Tuning a nanobody against EthD

The starting design is a nanobody modelled against EthD, an ethyl tert-butyl ether degradation protein from Chitinophagaceae. All structures and outcomes here come from computation, with no experimental check.

Target sequence: MYKVTVLYEHPTDPDAFEKHFKEHHLPLAQAMARMSRIEITRFETSADGGKPAYYRMAEIFFTSKQVMEETMGSPEGQATINDLHNLTTTGVKILLGNVE

Starting nanobody: QVQLQESGGGLVQAGGSLRLSCAASGSVGSIFISGWYRQAPGKQRELVAAILFTGYTNYANSVKGRFTISRDNAANTVYLQMNSLKPEDTAVYYCNVLPSNPRGTYRIYWGQGTQVTVSS

This is the structural model for those sequences.
């Protein structure tokens, strides 16, 4: 199992982010038929009770690294990646690895 | 801040070749993901080719075997070699780049576009 983790920086306008994410970004991501599943987290707090380092996380699972490459390189994957431009101005962190 | 400059477009006869370049400048670490897109008048923008940080490449069916996407990581430049050009390839070509910023923040950048015109 291979995973792409997207950590979203805190947006300047959280309400606009949430609207676009629900109405546009998540449907694009779900059109990636070859992903095994997607898990979405909204962070509430950090362990010290303070503001979390990130706003949200998406975890996208694939059966292999090759399936991840084929999916991300597809029109559907590219459309999802390109929509980051419409979703956020503060950016993301992207981490890739094997699920053990 | 990242700026993209496309070049290499122009007028060419059917069967000819062109090489497009997309040079990324500014706070670019390396290229994580990049693609070439095209838009003909009255049509929607379509993906032509994509290249991932792993070296994986993907092509639209209409250009497979004729177009090659590649990159030069030292120059932060992405190329599209277009061979056996057809009038149907006439469009404005756009590149995009998702650079790997050393500070860890990823954003998509788009070029301004370069016109490719293939005469019959």
């Amino acid at each position: 199992m291979y995973k792409v983790t997207v950590l979203y920086e805190h947006p300047t306008d959280p309400d606009a982010f949430e609207k676009h994410f629900k109405e546009h970004h998540l449907p694009l991501a779900q059109a990636m038929a070859r992903m095994s599943r997607i898990e979405i987290t909204r962070f509430e707090t950090s362990a010290d009770g303070g503001k979390p380092a990130y706003y949200r996380m998406a975890e996208i699972f694939f059966t292999s690294k090759q399936v991840m490459e084929e999916t991300m390189g597809s029109p559907e994957g590219q459309a999802t990646i390109n929509d980051l431009h419409n979703l956020t101005t503060t950016g993301v962190k992207i981490l890739l690895g094997n699920v053990e | 801040q990242v700026q993209l400059q496309e070049s290499g477009g122009g007028l060419v006869q059917a069967g000819g070749s062109l090489r497009l370049s997309c040079a990324a400048s500014g706070s670019v670490g390396s290229i994580f993901i990049s693609g070439w897109y095209r838009q003909a008048p009255g049509k929607q923008r379509e993906l032509v080719a994509a290249i991932l940080f792993t070296g994986y490449t993907n092509y639209a069916n209409s250009v497979k075997g004729r177009f090659t996407i590649s990159r030069d990581n030292a120059a932060n430049t992405v190329y599209l070699q277009m061979n056996s050009l057809k009038p149907e390839d006439t469009a404005v070509y756009y590149c995009n780049v998702l650079p790997s910023n050393p500070r860890g923040t990823y954003r998509i950048y788009w070029g301004q576009g370069t016109q490719v015109t293939v005469s019959s």

Numbering is sequential along each chain, not Kabat or IMGT, and residues are the binder's unless labelled as the target's. CDR2 covers the helical stretch at target E69 to G73, while framework Y37 and CDR3 N96 hydrogen-bond to target N82. F32, F53 and Y106 lie against a strand carrying target V92, I94 and L96. Each round mutates the best design so far, called the reference.

1. L52->V/Y56->L shrinks two CDR2 side chains: L52 rests on target E69 and M72, Y56 on target E69 and E70. If these mutations are made, binding is likely to be much poorer. No reliable pose emerges, perhaps because the smaller pair covers too little of the helix.

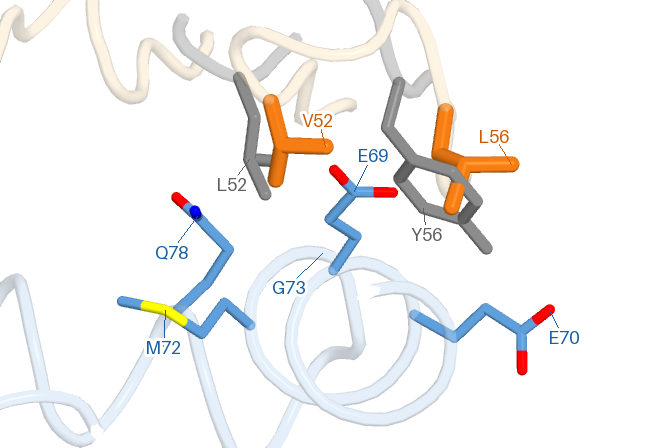
L52->V/Y56->L near target E69, E70 and M72, with old side chains gray, new ones orange and target residues blue. These views use one predicted model apiece and draw its polar contacts as dashes; the description keeps to bonds found in a majority of the models.

2. R107->D/I108->P alters CDR3, where R107 hydrogen-bonds to the backbone of target T89 and I108 grazes target I81, N82 and H85. Note: the pair is expected to strengthen the complex, and it becomes the reference. P108 settles against target H85, which D107 only brushes. Proline may stiffen the loop in a useful shape, though neither mutation is tested alone.

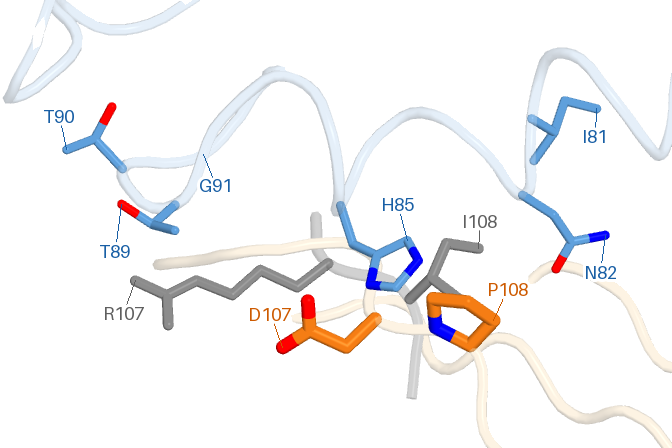
R107->D/I108->P around target H85 and T89.

3. Y56->I/Y106->A replaces the tyrosines lying on target E69 and E70 and on target V92 and I94, respectively. This is predicted to be very unfavorable for binding. The model cannot place the nanobody with confidence, plausibly because both the helix and the strand lose an aromatic partner.

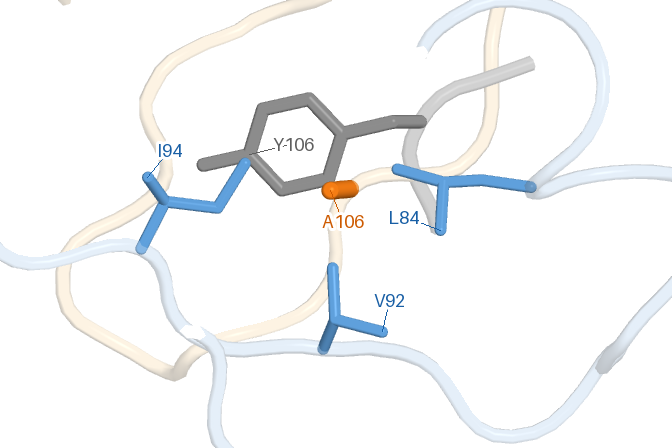
Y106->A beside target L84, V92 and I94.

4. F53->M/Y56->G swaps the ring touching target L96 and removes the one over target E69 and E70. With these mutations, binding is likely to be poorer. M53 still reaches target L96 and the G56 backbone hydrogen-bonds to target E69, but the pose shifts, and N58 loses its bond to target G73. The missing ring at 56 may let CDR2 slide.

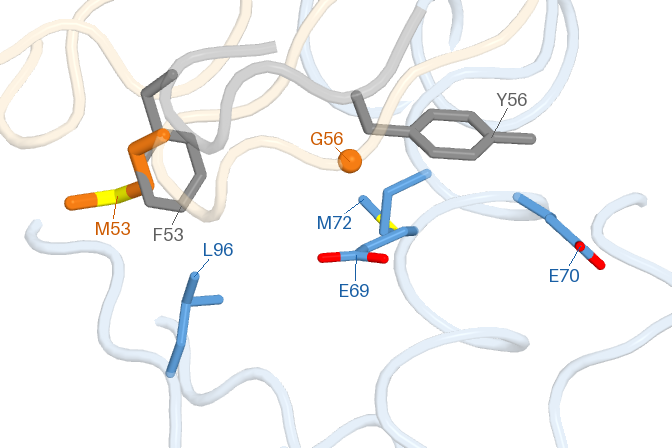
F53->M/Y56->G with target E69, E70 and L96.

5. I33->Q/P108->H puts polar side chains where I33 in CDR1 meets target M72 and I81 and where P108 meets target H85. Note: this is expected to weaken the complex greatly. There is no dependable pose to inspect. Burying an amide against nonpolar residues could be costly, as could freeing the loop from proline.

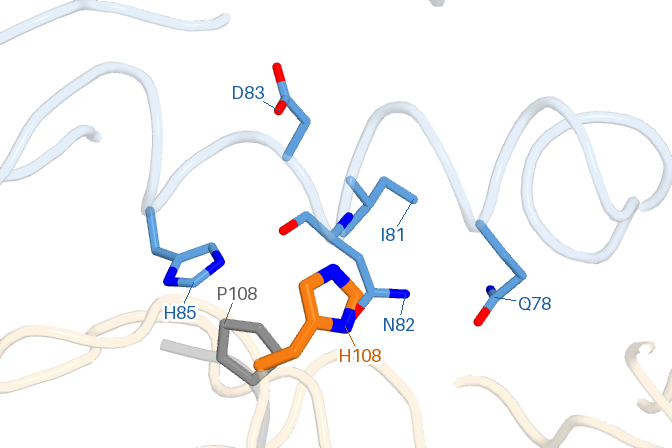
P108->H near target N82 and H85, with the variant overlaid on the earlier design's pose.

6. I33->Y/Y106->R enlarges the residue against target M72 and I81 and puts a charge on the one against target V92 and I94. The pair is computed to be strongly unfavorable for binding. The placement is again uncertain. Tyrosine may crowd the helices, and arginine seems a poor match for nonpolar strand residues.

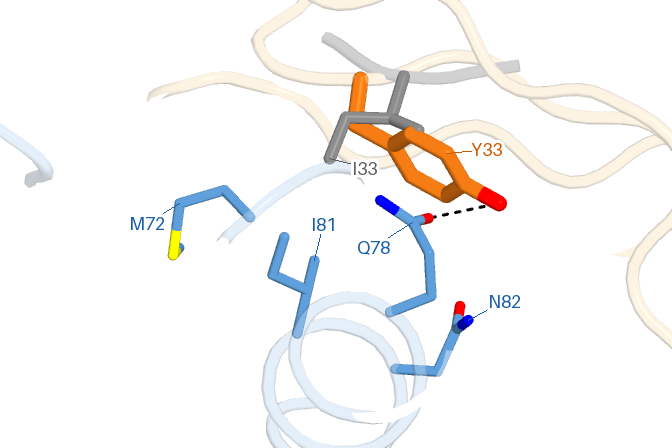
I33->Y among target M72, Q78 and I81.

7. F53->Y/Y56->N adds a hydroxyl to the ring on target L96 and trades the ring on target E69 and E70 for an amide. If both are made, binding is likely to be far poorer. Y53 keeps its contact and N56 hydrogen-bonds to target E69, yet L52 leaves target M72 and N58 releases target G73. A small polar group may be no substitute for a broad ring.

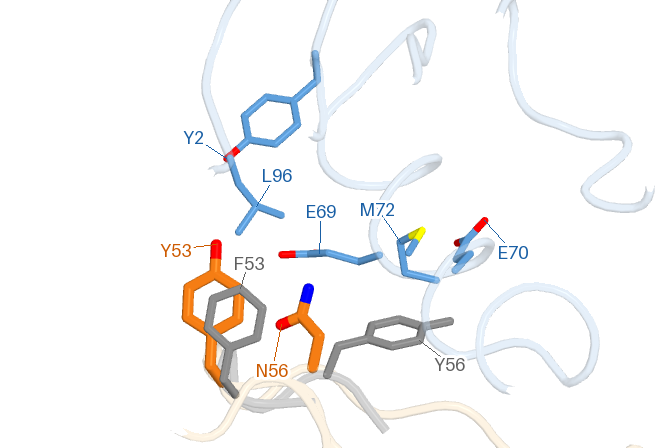
F53->Y/Y56->N beside target E69, E70 and L96.

8. L52->Y/L98->F turns two leucines aromatic, L52 against target E69 and M72 and L98, in CDR3, against target I81. Note: this is expected to weaken the complex severely. No convincing pose is found, so crowding by either ring is only a guess.

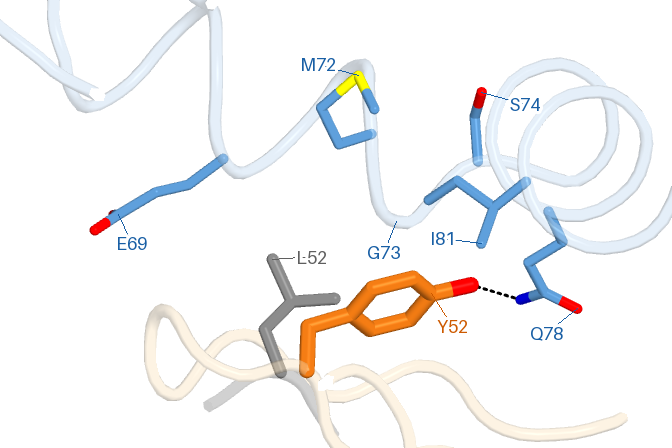
L52->Y near target E69, M72 and G73.

9. F53->R/G104->L changes the ring on target L96 and a CDR3 glycine whose backbone pairs with target V92. This is predicted to be highly unfavorable for binding. L104 reaches target L84, H85, T88, T89 and V92, but R53 finds no lasting partner and Y106 comes off target V92. The added surface apparently cannot offset a disturbed grip on the strand.

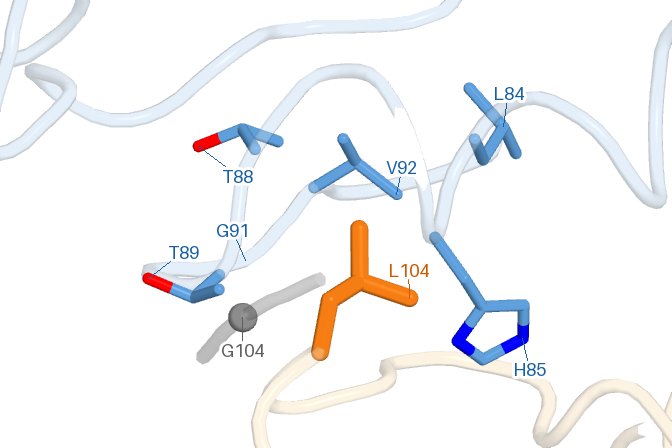
G104->L near target L84, H85, T88, T89 and V92, with the old binder overlaid on the new pose.

10. Y56->F/L98->F removes the hydroxyl from the ring on target E69 and E70 and enlarges the residue on target I81. With this pair, binding is likely to be better, and it becomes the reference. F56 keeps the same partners, while F98 spans target I81, L84 and I94, possibly filling a nonpolar space between helix and strand. Since F98 fits here, L52->Y looks the likelier problem in round 8.

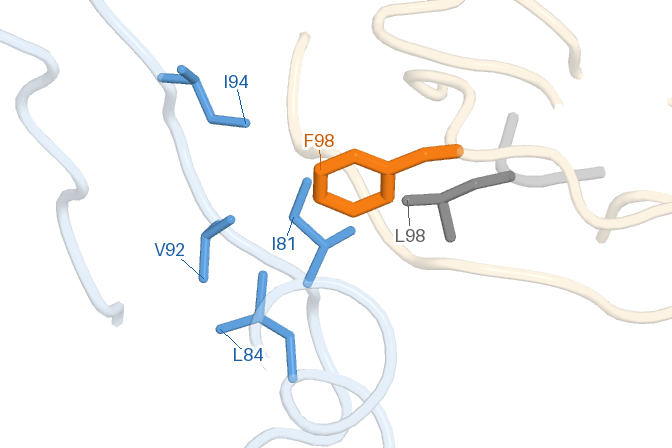
L98->F among target I81, L84 and I94.

11. F98->L/D107->F restores leucine against target I81, giving up the ring that also reaches target L84 and I94, and replaces an aspartate now hydrogen-bonded to target H85. Note: this is expected to strengthen the complex, making it the new reference. L98 touches just target I81, F107 lies against target H85 and T89, and T105 gains hydrogen bonds to target E9 and K93. The new ring probably helps seat CDR3, though the reversion may contribute.

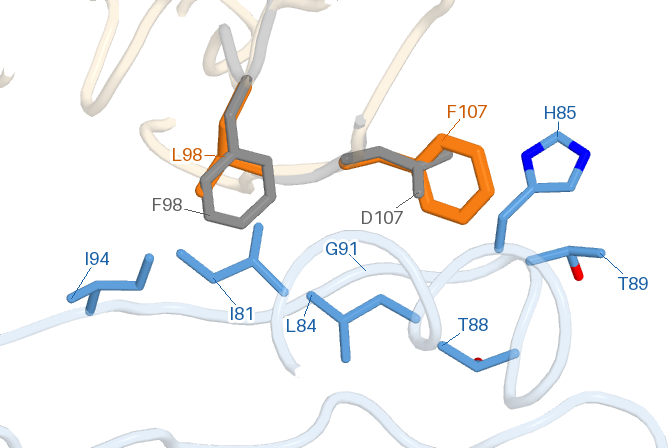
F98->L/D107->F around target I81, H85 and T89.

12. N96->S/Y106->I shortens the hydrogen-bond partner of target N82 and replaces the tyrosine that touches target I94 and pairs its backbone with target V92. The combination is predicted to be unfavorable for binding. Both hydrogen bonds survive, and I106 contacts target V92 and I94. P108 loses target N82, but the contacts offer no clear explanation.

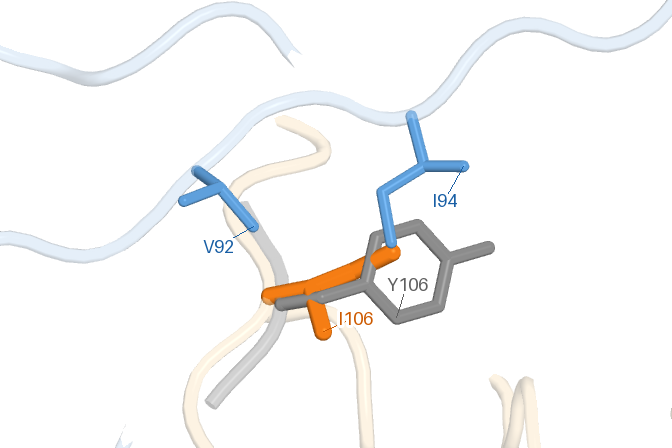
Y106->I beside target V92 and I94.

13. L52->H/G104->D changes a leucine now against target M68 and E69 and a glycine skimming target V92 and K93. If these are made, binding is likely to be much poorer. H52 hydrogen-bonds to the backbone of target E69 and touches target M72, but N58 loses target G73, and D104 stays peripheral. Histidine may fit the helix badly, or aspartate may strain the loop.

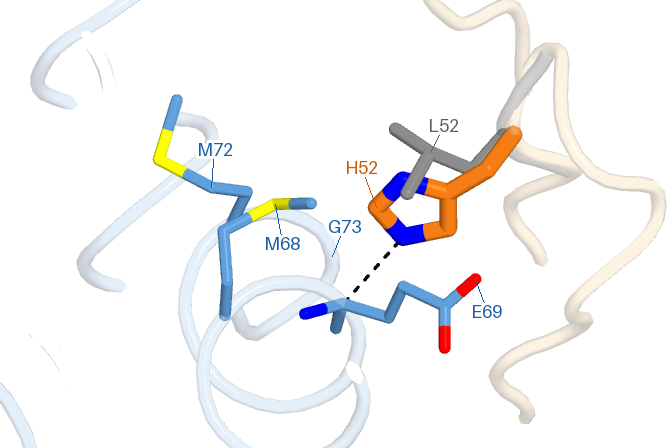
L52->H with target M68, E69, M72 and G73.

14. T54->Y/Y106->I replaces a threonine hydrogen-bonded to target E69, along with the tyrosine at target V92 and I94. Note: this is expected to weaken the complex considerably. Y54 contacts target K65 and L96 instead, I106 keeps the backbone pairing, and T105 loses its bond to target K93. The larger drop than in round 12 suggests that the T54 hydrogen bond matters.

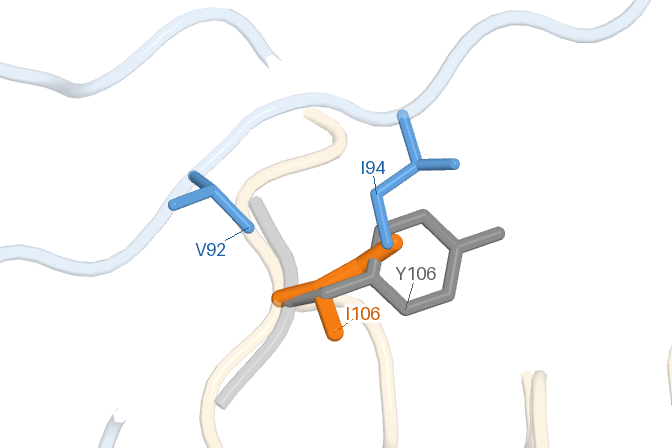
Y106->I against target V92 and I94.

15. Y106->I/F107->W combines that same tyrosine swap with a bigger ring at the position touching target H85 and T89. This is modelled as unfavorable for binding. I106 holds the same partners, and W107 extends to target L84, T88 and G91 as well. Every variant with I106 falls behind, which casts suspicion on it, although it is never isolated.

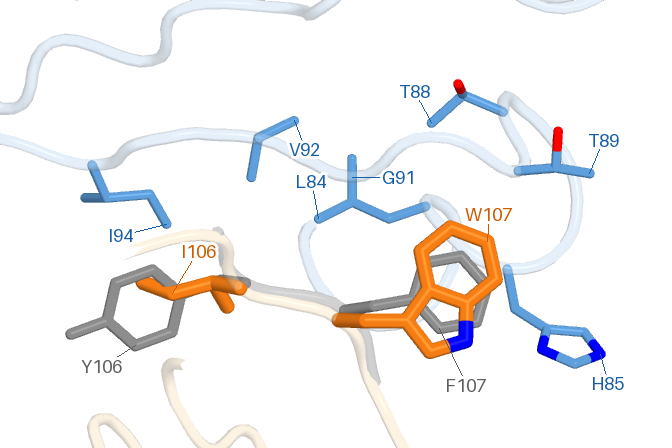
Y106->I/F107->W along target H85, T89, V92 and I94.

16. F32->P/N96->L removes the CDR1 ring on target I94 and L96 and the amide bonded to target N82. With both mutations, binding is likely to be poorer. P32 makes no persistent contact, and L96 touches target N82 without a hydrogen bond. Losing either the strand cover or the polar match could account for it.

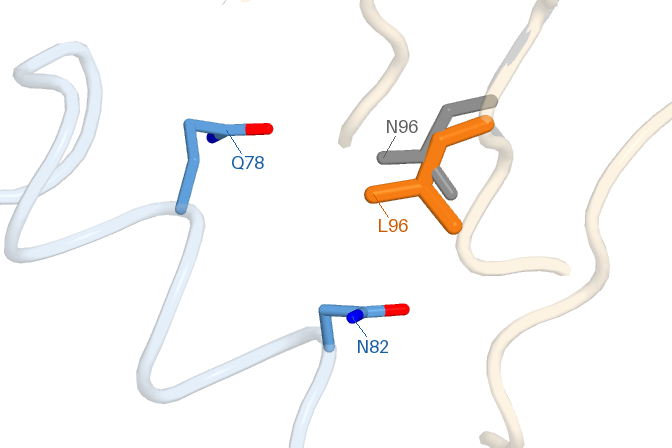
N96->L near target Q78 and N82.

17. F56->Y/R103->S returns the hydroxyl to the ring on target E69 and E70 and trims an arginine that hardly reaches target K93. Note: this is expected to leave the complex essentially unchanged, so the reference stays. Both positions keep much the same contacts. The hydroxyl seems to matter little, which hints that F98 drove the gain in round 10.

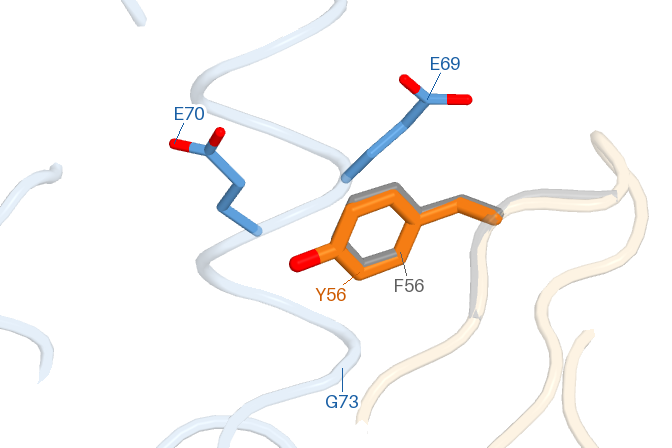
F56->Y beside target E69, E70 and G73.

18. T105->I/P108->S changes the threonine hydrogen-bonded to target E9 and K93 and the proline against target N82, L84 and H85. The pair is predicted to be very unfavorable for binding. I105 still touches both charged residues but has no hydroxyl to offer them. S108 gains a backbone bond to target H85, while F107 loses that residue, perhaps because the loop loosens.

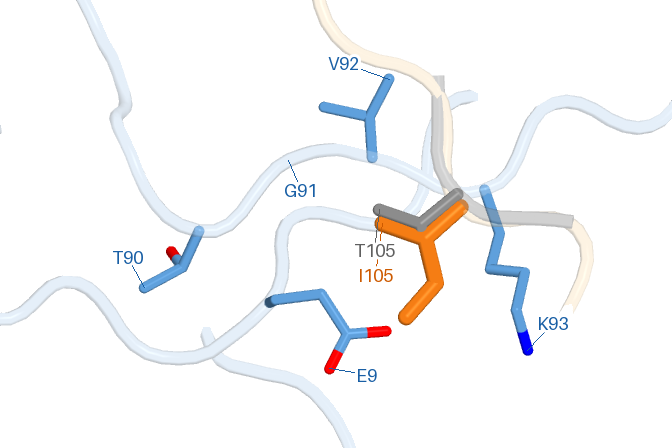
T105->I near target E9, G91 and K93.

19. T54->K/F56->K puts lysines in place of the threonine bonded to target E69 and the ring over target E69 and E70. If these are made, binding is likely to be far poorer. K54 forms a salt bridge with target E69, but the pose shifts, K56 moves to target G73 and Q78, and L52 leaves target E69. Charge pairing apparently cannot replace the close fit.

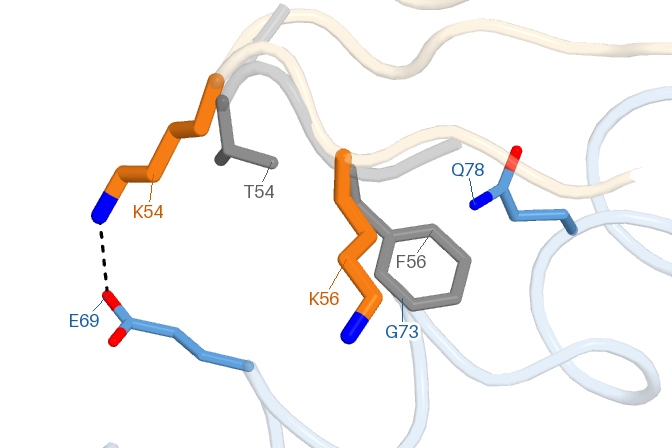
T54->K/F56->K near target E69, G73 and Q78, with the old binder overlaid on the new pose.

The best design overall comes from round 11 and carries Y56->F/R107->F/I108->P relative to the start. It is predicted to bind far better, with a confidently modelled interface.

Final nanobody: QVQLQESGGGLVQAGGSLRLSCAASGSVGSIFISGWYRQAPGKQRELVAAILFTGFTNYANSVKGRFTISRDNAANTVYLQMNSLKPEDTAVYYCNVLPSNPRGTYFPYWGQGTQVTVSS

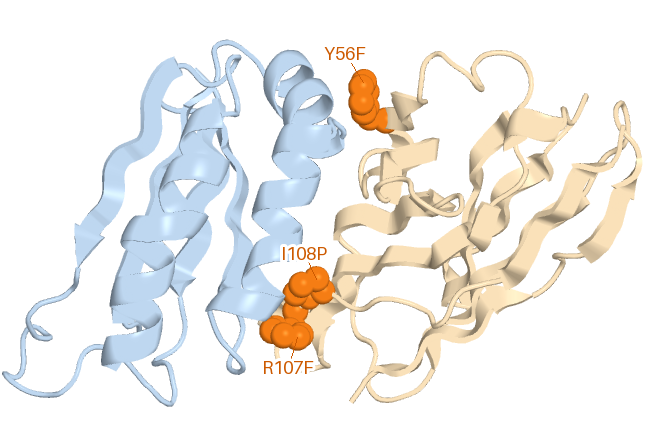
The final complex, with the target pale blue, the binder pale orange and side chains that differ from the start as orange spheres.

Because the mutations come in pairs, preferences at single positions remain inferences. On the helix around target E69, the predictions favor leucine at 52, a small hydrogen-bonding threonine at 54 and either phenylalanine or tyrosine at 56, with N58 bonded to the backbone of target G73. Along target V92, I94 and L96, they favor keeping the aromatic F32, F53 and Y106.

Around target Q78 to H85, the favored set is nonpolar I33, leucine or phenylalanine at 98, N96 for its bond to target N82, and phenylalanine followed by proline at 107 and 108. T105 supplies a hydroxyl for target E9 and K93, whereas 103 appears tolerant.

The predictions argue against losing the ring at 56, changing the size or polarity of 33 and 52, and putting charges against the nonpolar strand. They also discourage trading a snug fit for an extra contact, since new hydrogen bonds, a salt bridge and larger side chains all appear in designs predicted to bind worse.